Engineer: The surface in question is a mostly helical face, bordered by loops, on a core-binding domain-containing protein from an unclassified Sphingomonas. The binder is a nanobody.

Target sequence: MQANAKGVAAGAGGRFELAFAAQFKGGASQPASALPPPDIRDMTPREMADYGFRLFGEGAIDIHTLHRFRRELIATAGTPAADIKMDFAAQARDRLAHLDEVFEPKSSTSYRSLRRLLDFARS

Starting nanobody: QVQLQESGGGLVQAGGSLRLSCKASGIISSDFDTTWYRQAPGKERELVALIFSGGLSHTVDSVKGRFTISRDNVQNTVYLEMNNLKPEDTAVYYCNALQTEIGLVYWGQGTQVTVSS

Structure prediction before any mutation:
Amino acid sequence: MQANAKGVAAGAGGRFELAFAAQFKGGASQPASALPPPDIRDMTPREMADYGFRLFGEGAIDIHTLHRFRRELIATAGTPAADIKMDFAAQARDRLAHLDEVFEPKSSTSYRSLRRLLDFARS
Amino acid sequence: QVQLQESGGGLVQAGGSLRLSCKASGIISSDFDTTWYRQAPGKERELVALIFSGGLSHTVDSVKGRFTISRDNVQNTVYLEMNNLKPEDTAVYYCNALQTEIGLVYWGQGTQVTVSS
Repeated sequence: MQANAKGVAAGAGGRFELAFAAQFKGGASQPASALPPPDIRDMTPREMADYGFRLFGEGAIDIHTLHRFRRELIATAGTPAADIKMDFAAQARDRLAHLDEVFEPKSSTSYRSLRRLLDFARS
Repeated sequence: QVQLQESGGGLVQAGGSLRLSCKASGIISSDFDTTWYRQAPGKERELVALIFSGGLSHTVDSVKGRFTISRDNVQNTVYLEMNNLKPEDTAVYYCNALQTEIGLVYWGQGTQVTVSS
């Protein structure tokens, strides 16, 4: 067992424990009614992951939908792409079109989580 | 060098139990969210269970009451305890460690679980 892994992650993210605690505050945090909600049509993978975690803590989405919000960060971690704005609604619509082409049941977890993600595409 | 090493898979009869282990080296497991995924042949990889770095855990509805995720900080290991296994649980199981603040992601190589009827 090596004790140095924390040095790599912790050094780069000196607020790691504070950021984690802030993410778990989402369930009891003050609503953002005075600010416009984030628009998933124009977010980075990192912002999507943070927004999804807040929504999950508030009980607004289930864990399958949280995974959709975090998926692109997982794919782009450690690259500049994690901080480039993207249109996640367009991506979700493209994936749903593919699921329709292969006759994926609309009751499936894959289908329902993508449909749920699109609920956050209005501005 | 960071490694996530899965173990504990194998062949088991329906109704049986297995405990999967995801042993981390080169990182501290409790600094990461750890997720178990599984992938059956011809299917997309799917989430099974998640334990956050703060210790809060969640399992998906299809395995609720049968699977439990936990972390042992002394062993630097995350476990997936699988009970009352069914043939539909047959898959390769992968562990994934994610730290979202700076975007660190690690994967294990997977361990096969086969449930015979």

Analyst: Numbering runs sequentially along each chain, with no antibody scheme. Every structure and binding effect here, however believable, is computed rather than measured. The starting design is our first reference, and any round that improves on the reference replaces it.

Engineer: Does binding survive Q99N, in the nanobody's CDR3?

Analyst: Yes, predicted binding is about level, so the reference stays. The starting design has no reliable placement on the target. The shorter amide of N99 rests against target F16, but that brings no clear advantage.

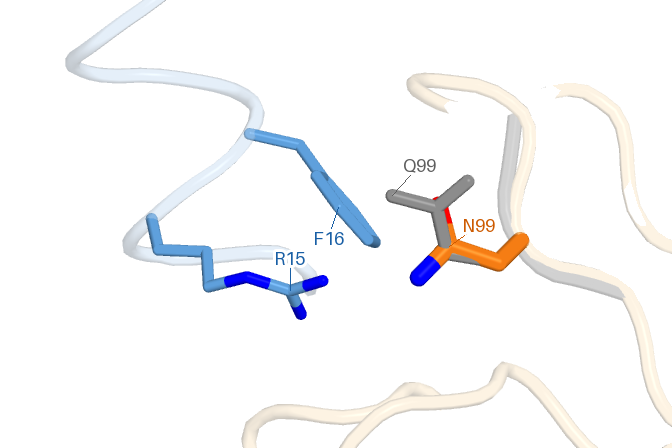
Q99N near target R15 and F16, with the old side chain gray, the new one orange and target residues blue. The close-ups each come from a single predicted structure, whose polar contacts are dashed; the description keeps to bonds found in a majority of the models.

Engineer: Would T34M, in CDR1, outcompete the reference?

Analyst: Plausibly not; the predictions are evenly matched. A small polar side chain becomes longer and greasier, but neither version docks convincingly.

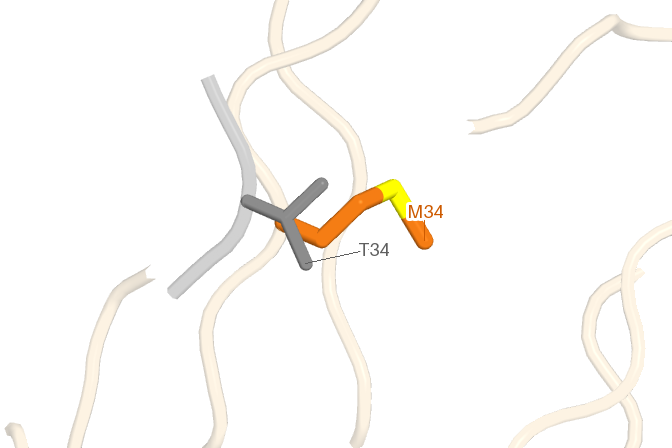
T34M, with no target residue close enough to draw.

Engineer: Is L98W, in CDR3, a favourable change?

Analyst: No, it is predicted to be unfavourable. The large indole may be hard to accommodate, though without a trustworthy pose that is a guess.

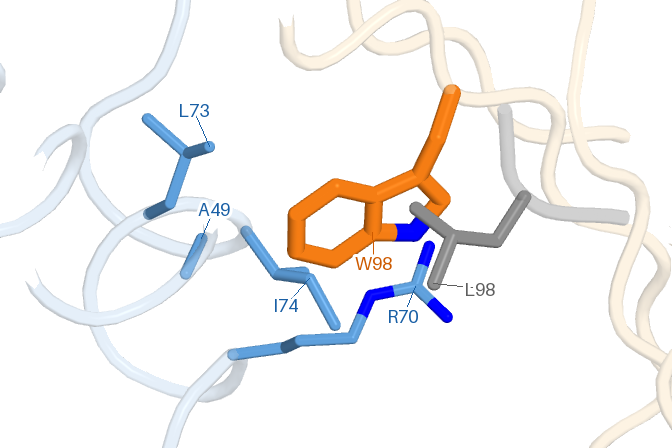
L98W with target A49, R70, L73 and I74.

Engineer: How does F52Y, in CDR2, affect the thermodynamic favourability of binding?

Analyst: It goes down in the prediction. The ring gains only a hydroxyl, and both placements are too uncertain to show why that matters.

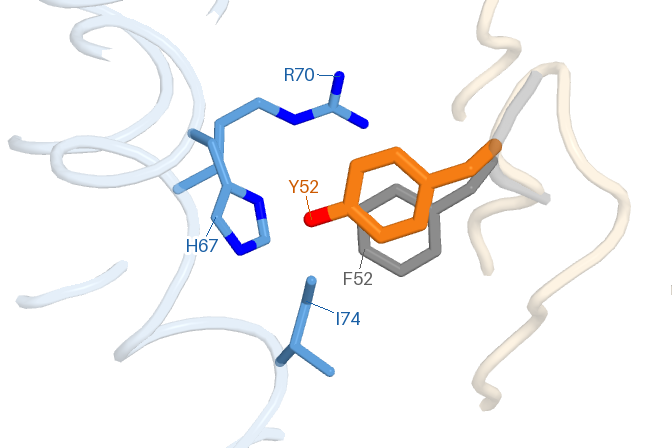
F52Y with target H67, R70 and I74.

Engineer: Hypothetically, would D31Q, D33W, G54M and Q99V together make binding worse or better?

Analyst: Worse, as modelled. They remove two CDR1 negative charges, add bulk to CDR2 and put a branched hydrophobe in CDR3. Docking stays unresolved, and no single edit can be blamed.

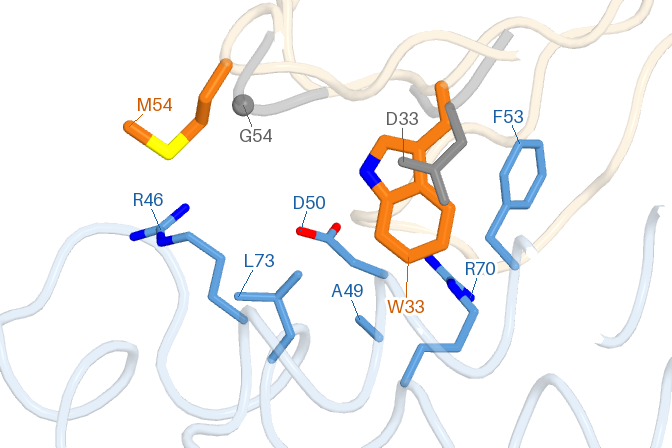
D33W and G54M with target R46, D50, F53 and R70.

Engineer: Does binding survive I28L, in CDR1?

Analyst: Yes, it is predicted to be about the same. Moving the side chain's branch point leaves the pose unsettled, and we keep the reference.

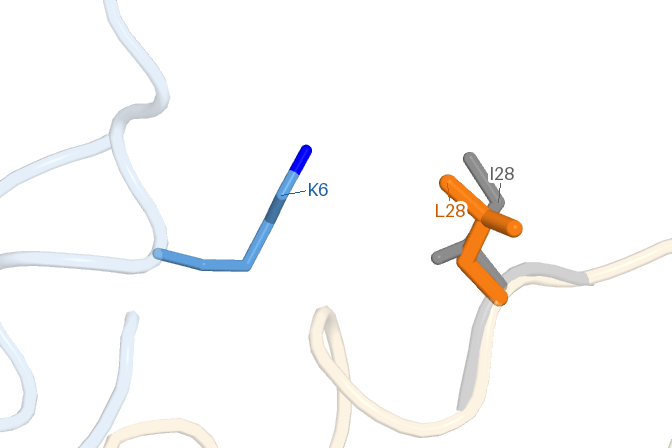
I28L with target K6.

Engineer: Would G26Y, also in CDR1, outcompete the reference?

Analyst: No, it is expected to lose. Tyrosine adds bulk and restricts a flexible backbone position, but there are no dependable contacts to explain the result.

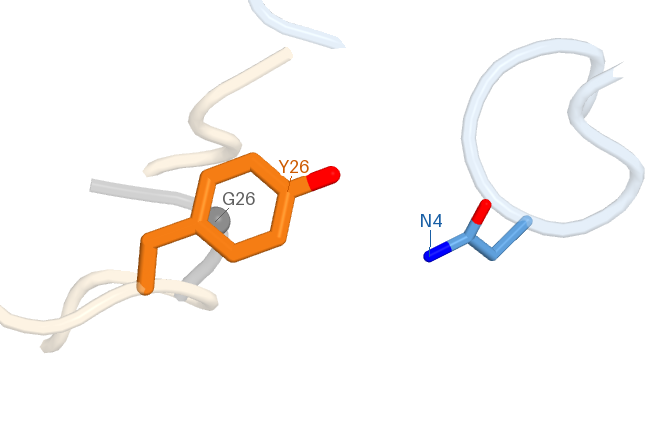
G26Y with target N4.

Engineer: Is G103A, in CDR3, favourable?

Analyst: Yes, it is predicted to be favourable and becomes the reference. The nanobody now has a credible pose. A103 lies against target A77, and its backbone hydrogen-bonds to the backbone of target G78. The added methyl may both supply contact and steady the loop.

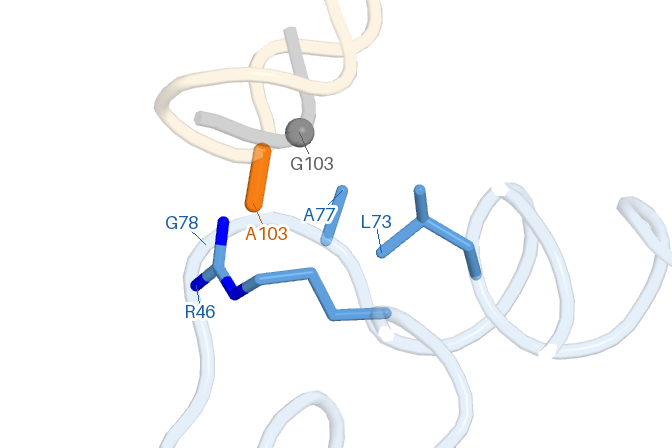
G103A with target R46, L73, A77 and G78.

Engineer: What does E101P, in CDR3, do to the favourability of binding?

Analyst: The computed favourability is essentially unaffected, so it is not adopted. E101's backbone hydrogen-bonds to target R46, whereas P101 only grazes R46 and D50. The nanobody shifts, bringing A103 onto target L73, while L98 leaves target I74 and T100 loses both L73 and its backbone bond to R46. The gains and losses may cancel.

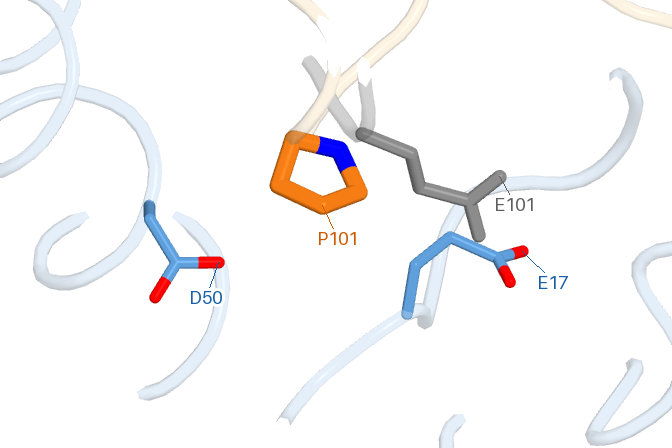
E101P with target E17 and D50.

Engineer: Would combining S53A in CDR2 with T100I, E101P and V105A in CDR3 make binding worse or better?

Analyst: Better, by prediction, and all four enter the reference. I100 keeps threonine's backbone bond to target R46 and its contact with L73, and also reaches A49, plausibly because a larger hydrophobe suits that patch. P101 preserves the backbone bond to R46 this time. Proline has no amide hydrogen, so its carbonyl must be the acceptor.

Position 53 loses a faint contact with target R15, and A105 only brushes target I74 and A77, where valine sat snugly. As the pose moves, framework L47 meets target H67 and A103 leaves A77. The credit belongs to the set, since E101P alone is neutral and the others are not isolated.

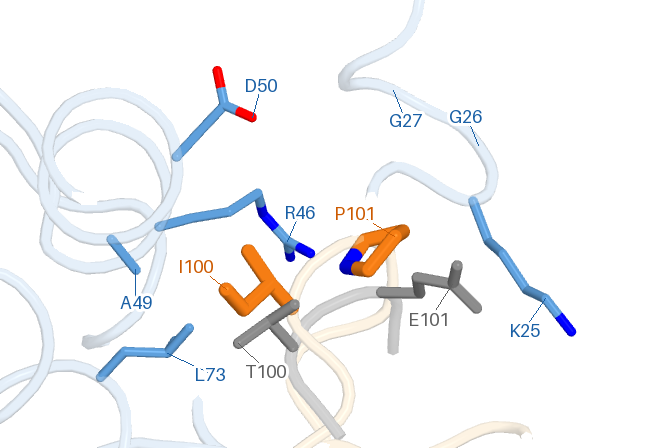
T100I and E101P with target R46, A49, D50 and L73.

Engineer: Does binding survive A105E?

Analyst: No, predicted binding weakens sharply and the pose becomes unreliable. Alanine sits at the edge of target I74 and A77, and a carboxylate probably pays a high price for shedding water beside those nonpolar residues.

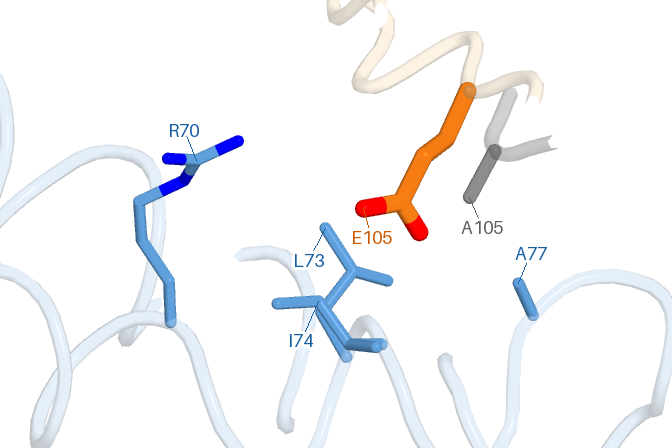
A105E with target R70, L73, I74 and A77.

Engineer: Would D33N, in CDR1, outcompete the reference?

Analyst: No, it is predicted to lose by a wide margin. D33 lies against target R70 and forms a salt bridge with it, while N33 yields no convincing pose. The two are nearly the same shape, which suggests that the charge matters.

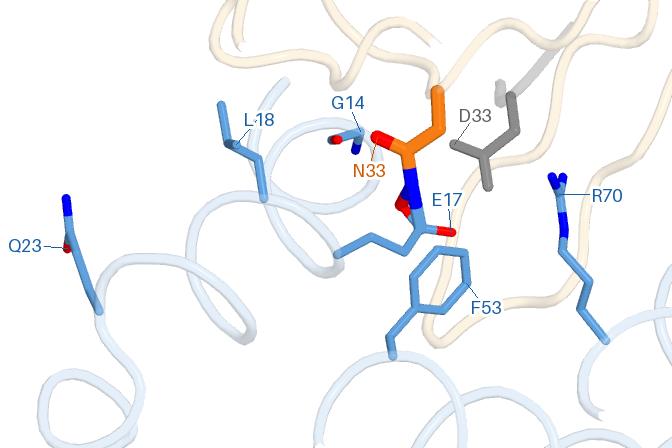
D33N with target E17, F53 and R70.

Engineer: Is D33E favourable?

Analyst: No, it is strongly unfavourable in the model, again without a settled pose. Glutamate keeps the charge but is one methylene longer, so pairing with target R70 seems to need aspartate's reach as well.

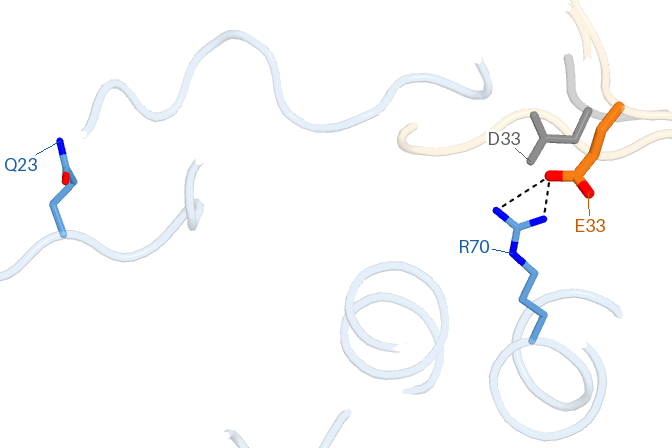
D33E with target Q23 and R70.

Engineer: How is the favourability of binding affected by L104A, in CDR3?

Analyst: It is predicted to go up, and this becomes the reference. Both leucine and alanine merely skim target A77, but the pose adjusts and I100 gains contact with target D50. Trimming a side chain that does little may let the loop sit better.

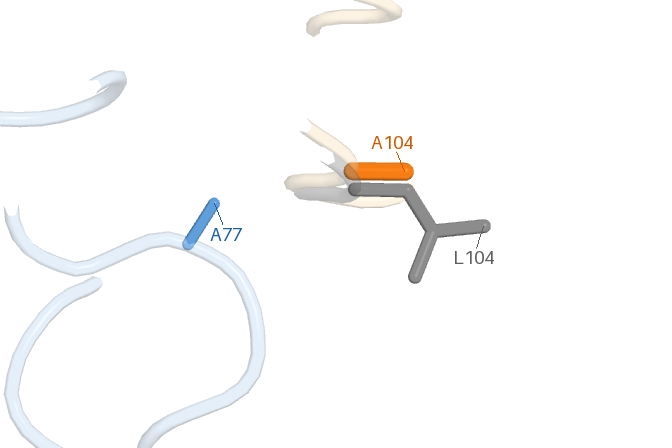
L104A with target A77.

Engineer: Hypothetically, would Q99N make the current reference worse or better?

Analyst: Better, the prediction says, so it is carried forward. Neither amide touches the target consistently, so contacts do not explain the gain. The same edit is neutral in the starting design, a reminder that an edit's value depends on its background.

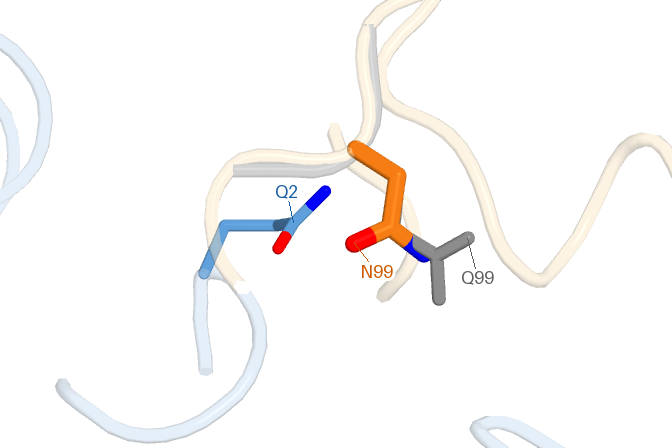
Q99N with target Q2.

Engineer: Does binding survive F52S?

Analyst: Not intact; it is expected to weaken. F52 nestles against target F53, F56 and L66, a hydrophobic cluster that little serine leaves uncovered. The nanobody moves, losing the D33 salt bridge to target R70 and the L50 contact with target I63. A new hydrogen bond from its T35 to R70 apparently cannot compensate.

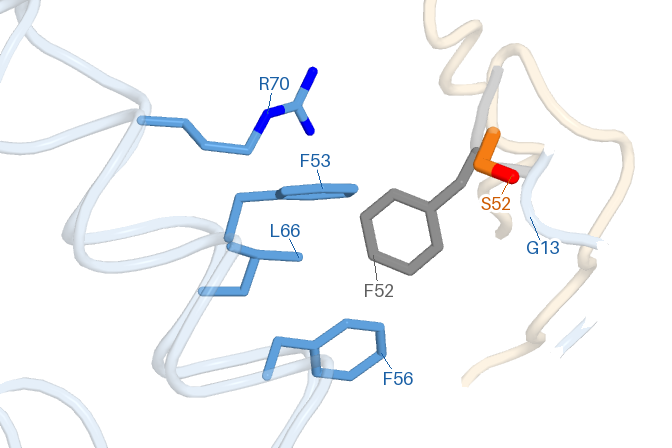
F52S with target F53, F56, L66 and R70.

Engineer: Would a variant with D33L and T35V in CDR1, plus N96Y and I102G in CDR3, outcompete the reference?

Analyst: No, it is predicted to fall far behind, with no dependable pose. In the reference, T35, N96 and I102 only lightly touch target R70, I74 and R46, respectively. Losing the D33 salt bridge is a likely contributor, given the single edits there, but the other three may also hurt.

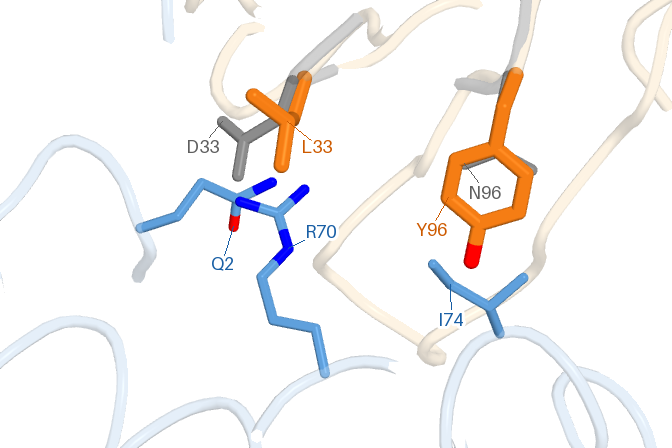
D33L and N96Y with target Q2, R70 and I74.

Engineer: Is F32W in CDR1, together with N99S, P101V and A103G in CDR3, favourable?

Analyst: No, the set is computed to be unfavourable. Positions 32 and 99 have no persistent target contact either way. The pose shifts and V101 lacks proline's contact with target M1, though the backbone bonds from 101 to target R46 and 103 to target G78 remain. Giving up proline and restoring glycine may loosen the loop, but these edits cannot be separated.

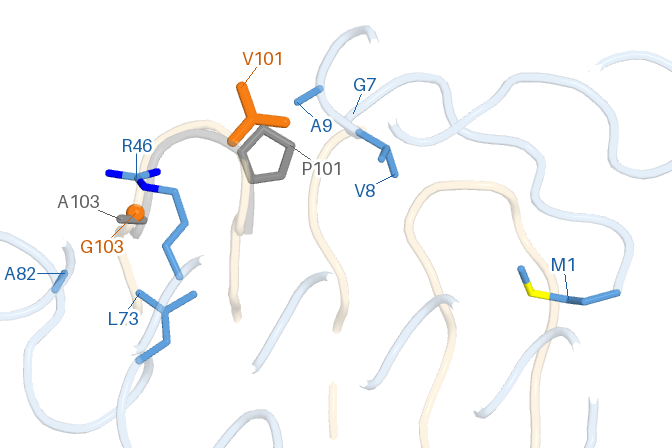
P101V and A103G with target M1, R46, L73 and A82.

Engineer: How does L98I affect the favourability of binding?

Analyst: It drops steeply in the prediction. L98 fits against target R70, L73 and I74, while I98 keeps only the latter two in a shifted pose. Isoleucine is just as hydrophobic but branches closer to the backbone, so shape appears decisive. That also fits tryptophan's earlier setback.

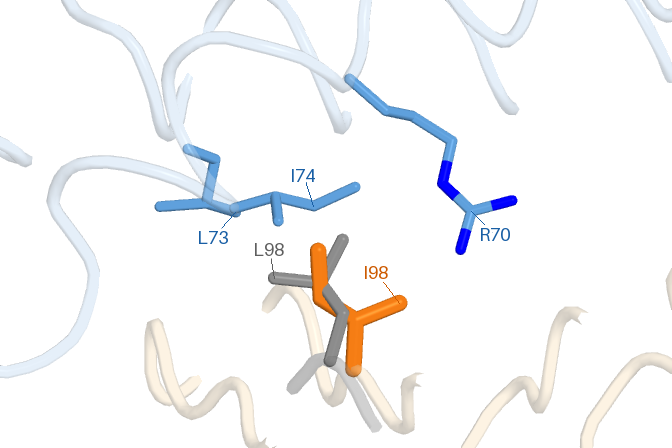
L98I with target R70, L73 and I74.

Engineer: Which design comes out best overall?

Analyst: The one carrying S53A, Q99N, T100I, E101P, G103A, L104A and V105A. It is predicted to bind far better than the start, with a confidently modelled interface.

Final nanobody: QVQLQESGGGLVQAGGSLRLSCKASGIISSDFDTTWYRQAPGKERELVALIFAGGLSHTVDSVKGRFTISRDNVQNTVYLEMNNLKPEDTAVYYCNALNIPIAAAYWGQGTQVTVSS

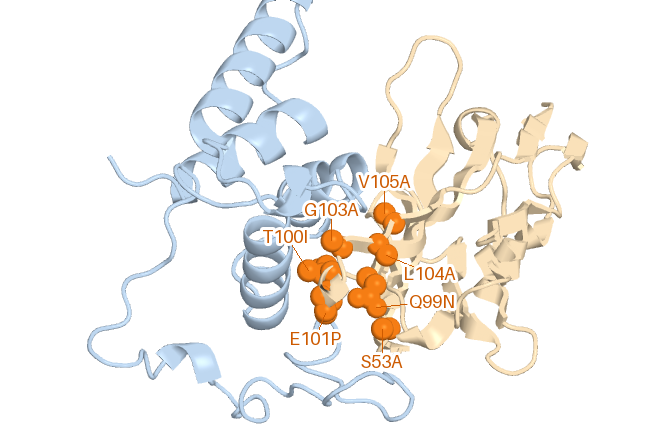
The final complex, with the target pale blue, the binder pale orange and side chains that differ from the start as orange spheres.

Engineer: What does this target want from a binder?

Analyst: The predictions favor surrounding target R70 with a short acid and well-fitted hydrophobes: aspartate at nanobody position 33 for the salt bridge, and leucine at 98, which also covers target L73 and I74. They favor phenylalanine at 52 against target F53, F56 and L66.

In CDR3 they favor I100 over target A49, D50 and L73, backbone bonds from P101 to target R46 and A103 to target G78, and small nonpolar residues at 104 and 105. Asparagine is preferred at 99, for unclear reasons.

Other nanobody residues support the modelled interface, though no edit probes them. Y37 hydrogen-bonds to target H67, L47 and L50 cover I63, H58 meets F56, V60 meets H64, and W107 joins A105 on I74.

The predictions argue against neutralising or lengthening D33, reshaping L98, shrinking F52 or adding a hydroxyl to it, and placing an acid at 105.